# Fitting an antibody to a mixed surface on primosomal replication protein N

This site posed a problem of mixed chemistry. Its strands and loops placed hydrocarbon patches beside amides and charges of both signs, so a binder had to cover greasy surface without stranding polar groups. The target was primosomal replication protein N from a Gammaproteobacteria bacterium, and the binder was an antibody Fv.

Target sequence: MVVNPGNGGQPDNQLVLTGQLLKSAEVRTTPAGIPIARFVIAHQSRRSEAGQVRDVECRMSVVASGQALSAAVRQQPPGTWLKVTGFLSRAGYRAPDLRVALHALKIETVEIPVE

Starting design: VH: EVQLQQSGPELVQPGASVKISCKTSGYNLKYFVMHWVKQSHGKSLEWIGGIKVHTDKTSYKQSFKDKATLTVDKSSSTAYMELNSLTSEDSAVYYCATLWFLYWGQGTLVTVSA VL: DILLTQSPAILSVSPGERVSFSCRASQSIDDKLHWFQQRINGSPRLLIEYADELDSGIPSRFSGSGSGTDFTLTINSVESEDIADYYCQQRSWDRATFGSGTKLEIK

The two are predicted to dock like this:
């Protein structure tokens, strides 16, 4: 039996992505007093796909909600390598193409050699 | 806020060398690739090379491999490009750029005169 | 090596007109084509990454399209502040190539 580490029987929705913070996070507070940080990480890696080695690059919009997560990224200067663990959600009602954002549950600074 | 501040303009004689600096602030230089770009008067941008700060590994466009030398001083957060054996063809504005070319210095004018 | 050919060298248009800049790669680069603006006496400024992804803070009148070898930058209603040189770029961590540029002039 495969043990699902997810949210109490909810369908799987997990993403882990490491990338460089491109610009300082934008932090705004909701009317309920909850800080929300928005930022972008730039990912690059080499992956084998269908027997071919490829350069893989993407930009991922990240949303970090709550005091702890937003404070953790607010203190980071651009260029910092971040490992973000979370789930995908629609980027917003004004993003009609199939854009998503990574909603962070965990943010870790990491040191990644750029090859 | 990331800022790249380059050294001022240089007027040099043919055959000399020049060393251009690019001082960074607002981020930790250790994690980056610093790129250098040449722009001859009123003309296109030409990539010279880049340096990975944490490994000192460099990559150069072939035409610049014997012309340019890229270094970095991590303690001062300053990247350098040295151009040797200058000729009039080296007269240009030189830029530093980093974080996937999102941030650029203001440019350094090098003029090589007879 | 990948070559980027931009055409035309100069575009001359009236304010409010729609204008398109062409960039062709010598071989397929998927969507890995980026666009920069350089105003007179200024440093290059990122406009668009990955063919069609507008950088934050760039006006929505700018857009990009294309994949493979043929790419287009479009300004849907040119403003006087858009007078500049425009460059396409292909890059990786250890190399970059710029196109020859297209100068935008206002009549």

Binder residues are marked HC (heavy chain) or LC (light chain) and numbered sequentially along each chain; unmarked residues belong to the target. All structures and binding outcomes were computed, and none was measured. Each variant was built on the incumbent, the best design so far, and compared with it.

## 1. HC W100->Y and LC W93->M

HC W100, in CDR-H3, packed against A42 and Q44, while LC W93, in CDR-L3, only grazed Q44. From what the model said, the pair likely enhanced binding, and it became the incumbent.

HC Y100 kept the packing, added L22, and hydrogen-bonded to Q20 and Q44. LC M93 lay against Q44 and D55. A ring tipped with a hydroxyl plausibly suited this patch of hydrocarbon and amides, though either substitution could have helped.

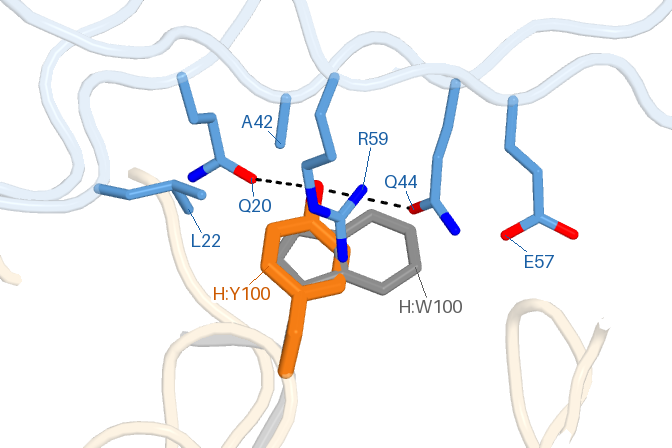
HC W100->Y near Q20, L22, A42 and Q44, with the old side chain gray, the new one orange and target residues blue. These views use one predicted model apiece and draw its polar contacts as dashes; the text counts only contacts that most of the models share.

## 2. HC F32->H, HC H54->A, HC Y100->S and LC S56->K

HC F32 brushed Q20, HC H54 packed on P113, HC Y100 held its new patch, and LC S56 hydrogen-bonded to K23. What these substitutions were predicted to do to binding was weaken it greatly.

HC H32 gained a hydrogen bond to Q20 and LC K56 a salt bridge to E26, but HC A54 lost contact and HC S100 merely skimmed R59. The new polar links apparently could not repay the lost packing and K23 bonds.

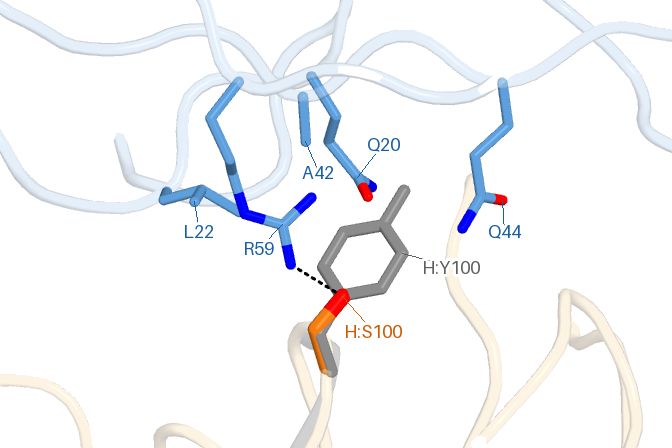
HC Y100->S beside Q20, L22, A42, Q44 and R59.

## 3. HC Y31->N and HC V53->A

In CDR-H1, HC Y31 packed on W81 and E111, hydrogen-bonded to E111, and bonded to Q20 through its backbone. HC V53, in CDR-H2, had no steady contact. With both replaced, predicted binding improved over the incumbent, and both were carried forward.

HC N31 kept Q20 and W81, trading E111 for G79, while HC A53 stayed out of contact. Elsewhere, HC Y103 gained P78 and HC N28 lost a backbone bond to it. These exchanges did not clearly explain the gain.

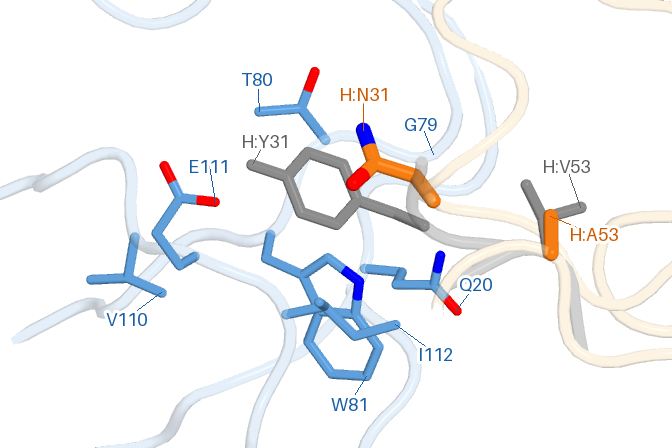
HC Y31->N and HC V53->A near Q20, G79, W81 and E111.

## 4. HC Y103->V and LC S56->E

HC Y103, in CDR-H3, hydrogen-bonded to the L22 backbone and packed on P78. LC S56, in CDR-L2, bonded to K23 through both backbone and side chain. According to the model, the pair likely diminished binding.

HC V103 lost contact, and HC L99 slipped off P78 and G79. LC E56 packed on K23 without forming a salt bridge, a reminder that neighbouring opposite charges need not pair. Either position could have caused the decline.

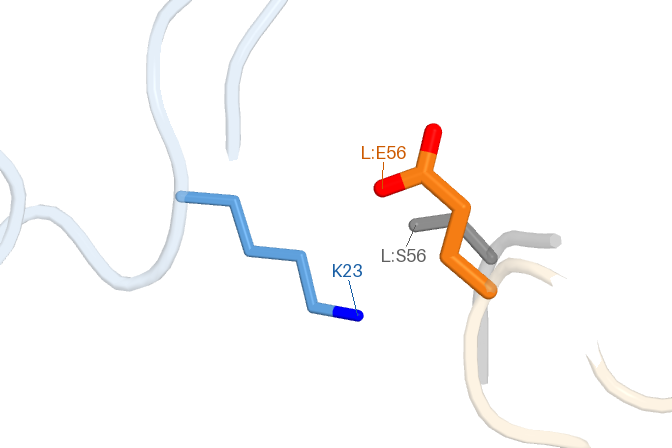
LC S56->E beside K23.

## 5. HC Y27->L, HC L99->M, LC E49->D and LC M93->N

HC Y27 touched P77, and HC L99 covered Q20, L22, P78 and G79. Framework residue LC E49 formed a salt bridge with R59, while LC M93 packed on Q44 and D55. The predicted effect on binding was to weaken it.

HC L27 moved to P78 and LC D49 kept the bridge. However, HC M99 retained only L22 and G79, and LC N93 scarcely reached Q44. Thinner packing was a plausible cause.

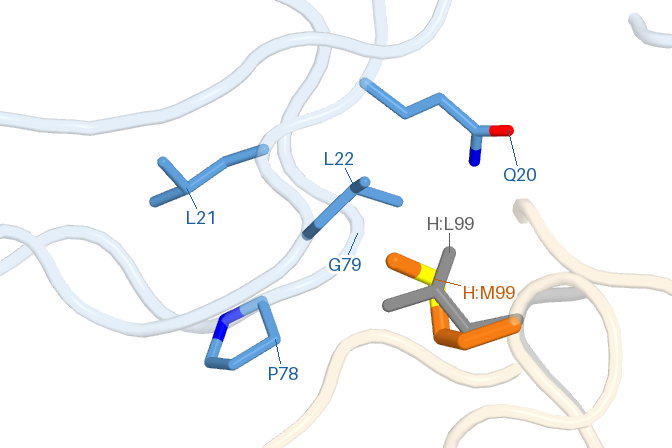
HC L99->M among Q20, L22, P78 and G79.

## 6. HC N28->G, HC L29->G, LC I29->V and LC S92->T

None of these residues, in CDR-H1, CDR-L1 and CDR-L3, touched the target steadily. Once they were substituted, modelled binding improved, and the variant became the incumbent.

HC G28 formed a backbone-to-backbone hydrogen bond with P78; the other new residues made no steady contact. HC Y27 now bonded to Q20 and packed on G79, while HC N31 gave up Q20, G79 and W81. Glycine permits unusual backbone angles and may have let CDR-H1 resettle, although no substitution was tested alone.

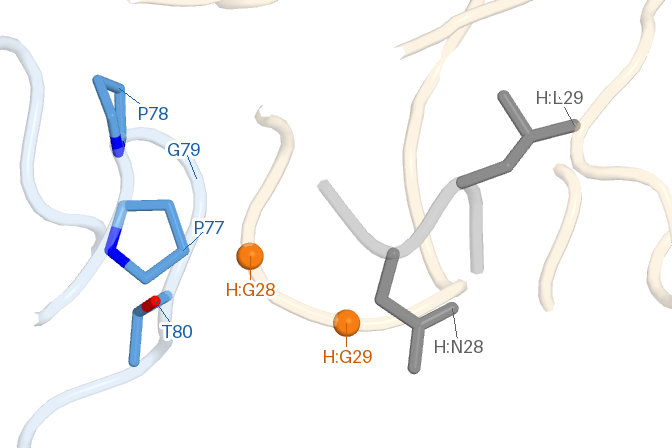
HC N28->G and HC L29->G near P77, P78, G79 and T80, with the old binder laid onto the new pose.

## 7. HC G26->R, HC Y100->V, HC L102->I and LC S56->D

HC G26 grazed P77 and P78, HC Y100 bonded to Q20 and covered L22, A42 and Q44, HC L102 packed on L22 and K23, and LC S56 bonded to K23. The model indicated that these substitutions likely diminished binding.

HC R26 added nothing, HC V100 only brushed R59, HC I102 kept just L22, and LC D56 hardly met K23. Loosening at both the tyrosine's patch and K23 probably contributed.

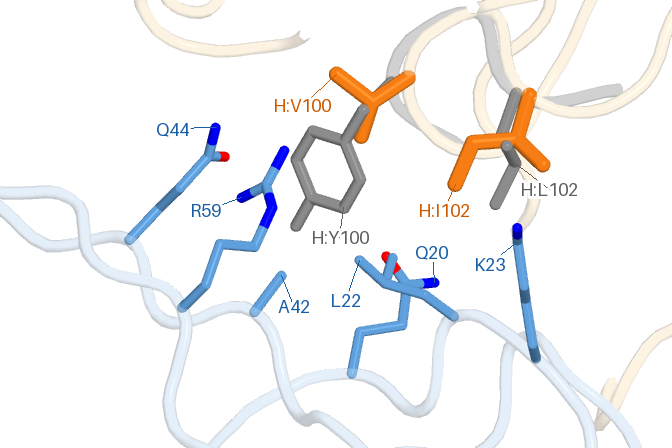
HC Y100->V and HC L102->I near Q20, L22, K23, A42 and Q44.

## 8. HC Y100->R and LC M93->W

Both original residues packed against Q44, with HC Y100 also reaching Q20, L22 and A42, and LC M93 reaching D55. What the pair did to computed binding was weaken it.

HC R100 kept only A42 and brought positive charge close to R59, while LC W93 just grazed E115. LC E53 switched its salt bridge from R99 to R59. Repulsion and lost packing were both likely costs.

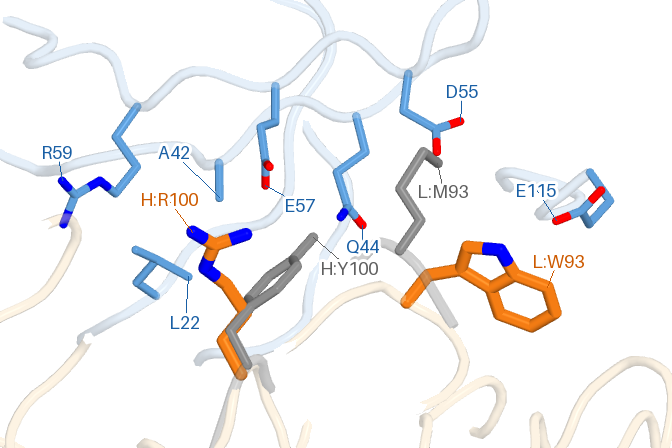
HC Y100->R and LC M93->W near A42, Q44, D55, R59 and E115.

## 9. HC Y100->V and LC Y50->N

HC Y100 occupied the patch between Q20 and Q44. LC Y50, in CDR-L2, both packed on and hydrogen-bonded to E57 and R59. With both replaced, predicted binding deteriorated versus the incumbent.

HC V100 barely reached L22 and Q44, and LC N50 had no steady contact. The LC K32 salt bridge to E57 also vanished. The shorter side chains seemingly could not span the distance.

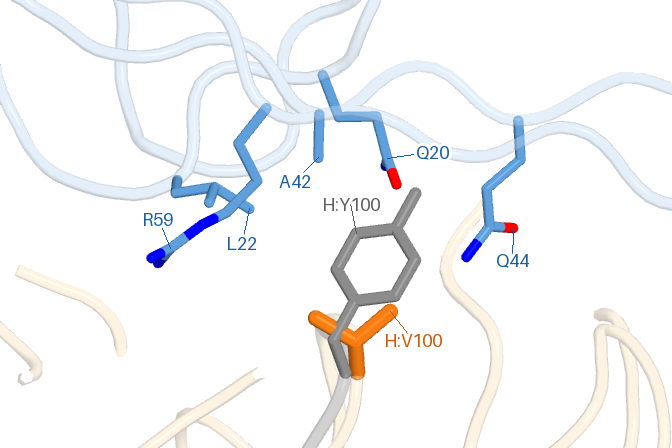
HC Y100->V beside Q20, L22, A42 and Q44.

## 10. HC G28->D, HC N31->I, HC L102->M and LC Y50->H

HC G28 bonded to the P78 backbone, HC N31 brushed I112, HC L102 covered L22 and K23, and LC Y50 engaged E57 and R59. From what the model said, this variant likely diminished binding sharply.

HC D28 kept its bond and added G79 and T80, HC M102 kept both partners, and HC I31 lost its faint contact. LC H50 only skimmed R59, making the missing tyrosine the leading suspect, though not an isolated cause.

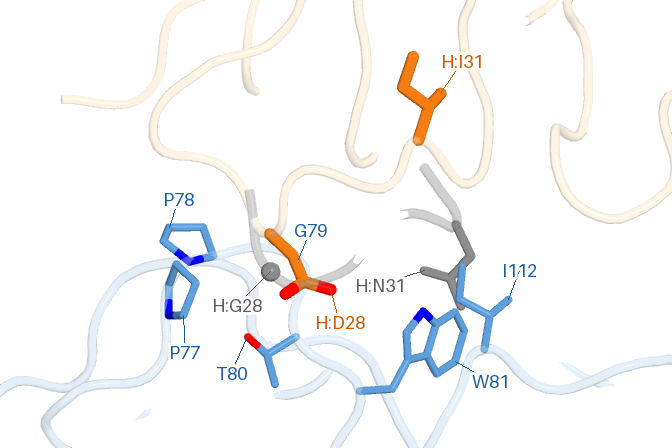
HC G28->D and HC N31->I near P78, G79, T80 and I112.

## 11. HC G28->S and LC Y50->I

HC G28 held the P78 backbone, and LC Y50 held E57 and R59. The expected effect of these substitutions was to weaken binding.

HC S28 preserved the backbone bond, which therefore did not require glycine, but HC Y27 lost its bond to Q20. LC I50 packed on E57, C58 and R59 without hydrogen-bonding. Hydrocarbon alone was probably a poor partner for these charges.

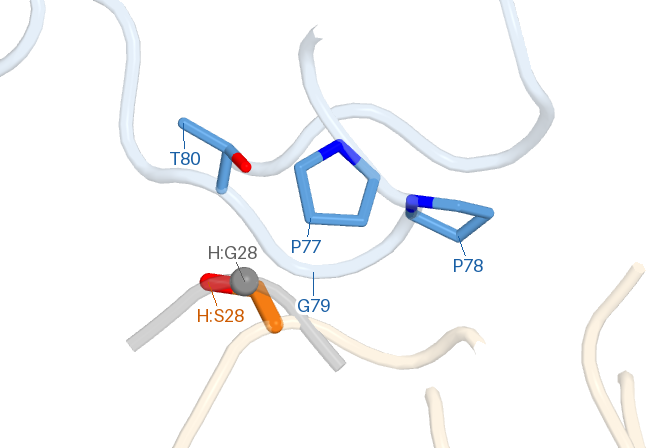
HC G28->S beside P77, P78, G79 and T80.

## 12. HC V33->D and LC D52->T

Neither HC V33, in CDR-H1, nor LC D52, in CDR-L2, had a steady target contact. After substitution, predicted binding held about steady, and the incumbent stayed.

The replacements made no steady contact either, which probably explained why adding one charge and removing another mattered little.

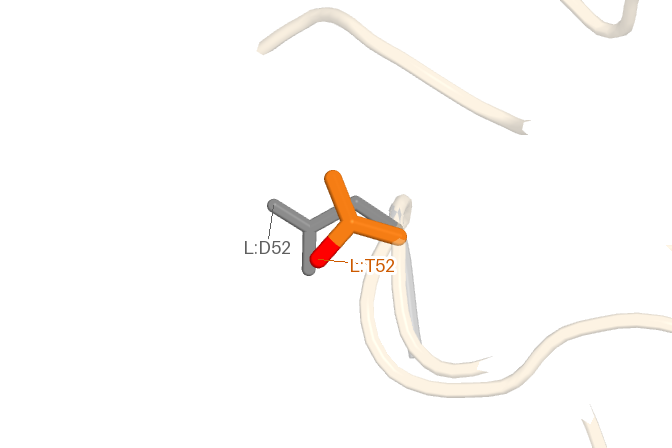
LC D52->T, with no target residue close enough to be drawn.

## 13. LC E49->Q and LC S56->K

LC E49 paired with R59, and LC S56 hydrogen-bonded to K23. By the model's account, the pair likely diminished binding.

LC Q49 still touched and hydrogen-bonded to R59, but without charge pairing. LC K56 kept the backbone bond to K23 and bridged to E26, while HC L102 lost K23. The new bridge apparently did not offset the looser hold on R59 and K23.

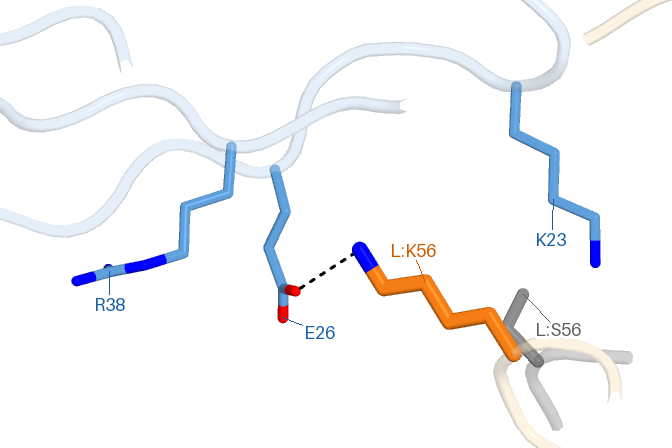
LC S56->K near K23, E26 and R38.

## 14. HC Y100->E, LC K32->F, LC S56->A and LC M93->A

HC Y100 covered its patch, LC K32 formed a salt bridge with E57, LC S56 bonded to K23, and LC M93 packed on Q44 and D55. What these substitutions were predicted to do was weaken binding severely.

HC E100 made only a hydrogen bond to Q44, LC F32 lost contact, LC A56 kept just the backbone bond, and LC A93 grazed E57. The damage probably accumulated across these positions.

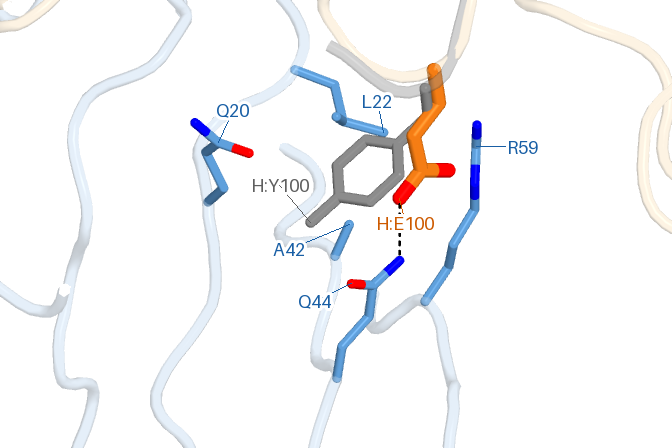
HC Y100->E beside Q20, L22, A42, Q44 and R59.

## 15. HC G26->L and HC Y103->L

HC G26 lightly touched P77 and P78, while HC Y103 linked the L22 backbone with P78. With leucine at both, modelled binding deteriorated.

HC L26 remained marginal, and HC L103 lost contact, as valine had. The HC Y27 and HC G28 hydrogen bonds disappeared too, despite a new salt bridge from LC D94 to R46. Aliphatic residues at HC 103 seemingly lacked tyrosine's reach and hydroxyl, though HC L26 may also have disturbed CDR-H1.

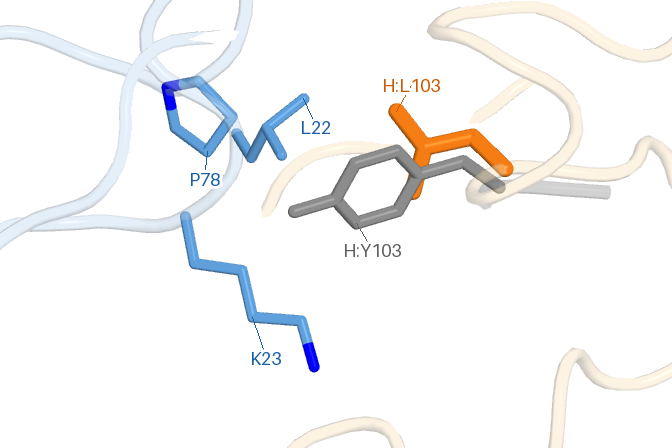
HC Y103->L near L22, K23 and P78.

## 16. HC Y27->T, HC H54->L, HC L99->R and LC E49->Y

HC Y27 engaged Q20 and G79, HC H54 packed on I112 and P113, HC L99 covered the patch around L22 and P78, and LC E49 paired with R59. The model suggested that this variant likely diminished binding greatly.

The complex could not be placed reliably, so no new contacts could be read. Putting arginine on a largely nonpolar patch while removing a salt bridge was a possible cause.

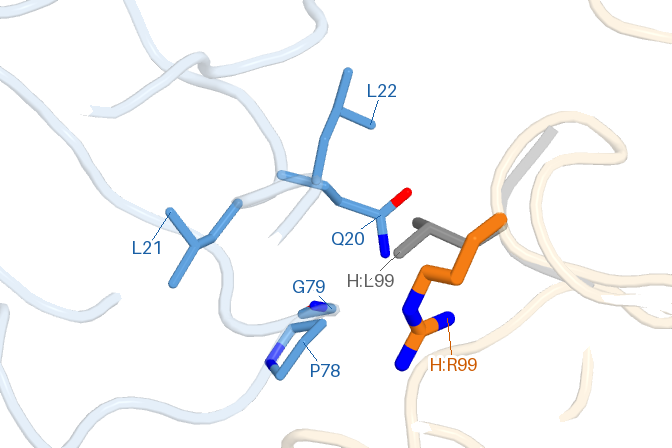
HC L99->R with Q20, L22, P78 and G79.

## What the predictions favored

The best design was variant 6, which also carried the substitutions of variants 1 and 3. It had a confidently modelled interface and was predicted to bind far better than the start.

Final design: VH: EVQLQQSGPELVQPGASVKISCKTSGYGGKNFVMHWVKQSHGKSLEWIGGIKAHTDKTSYKQSFKDKATLTVDKSSSTAYMELNSLTSEDSAVYYCATLYFLYWGQGTLVTVSA VL: DILLTQSPAILSVSPGERVSFSCRASQSVDDKLHWFQQRINGSPRLLIEYADELDSGIPSRFSGSGSGTDFTLTINSVESEDIADYYCQQRTMDRATFGSGTKLEIK

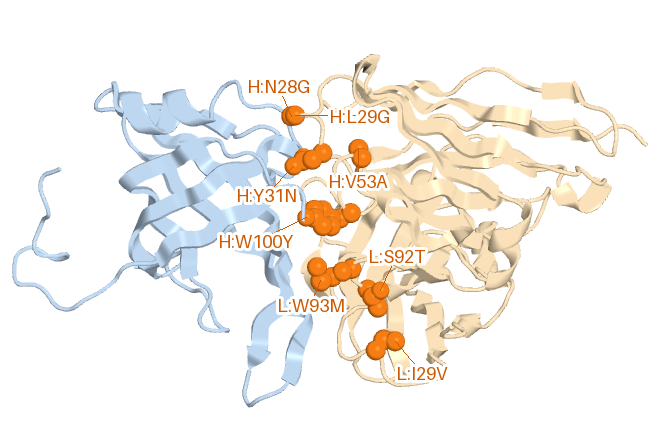
The final complex, with the target pale blue, the binder pale orange and side chains that differ from the start as orange spheres.

Since substitutions always came in groups, these preferences remained inferences. The predictions favored tyrosines wherever packing and hydrogen bonding were needed together: HC Y100 at Q20, L22, A42 and Q44; HC Y103 at L22 and P78; HC Y27 at Q20 and G79; and LC Y50 at E57 and R59. Leucines at HC 99 and HC 102 covered the surface around L22, LC M93 packed on Q44 and D55, and a glycine-rich CDR-H1 met the P78 backbone.

The target's charges were met by LC E49 at R59, LC K32 at E57, LC E53 at R99, and LC D55 with the small, neutral LC S56 at K23. The predictions argued against replacing the interface tyrosines with smaller or aliphatic residues, putting a charge at HC 99, HC 100 or LC 56, and giving up the acid facing R59.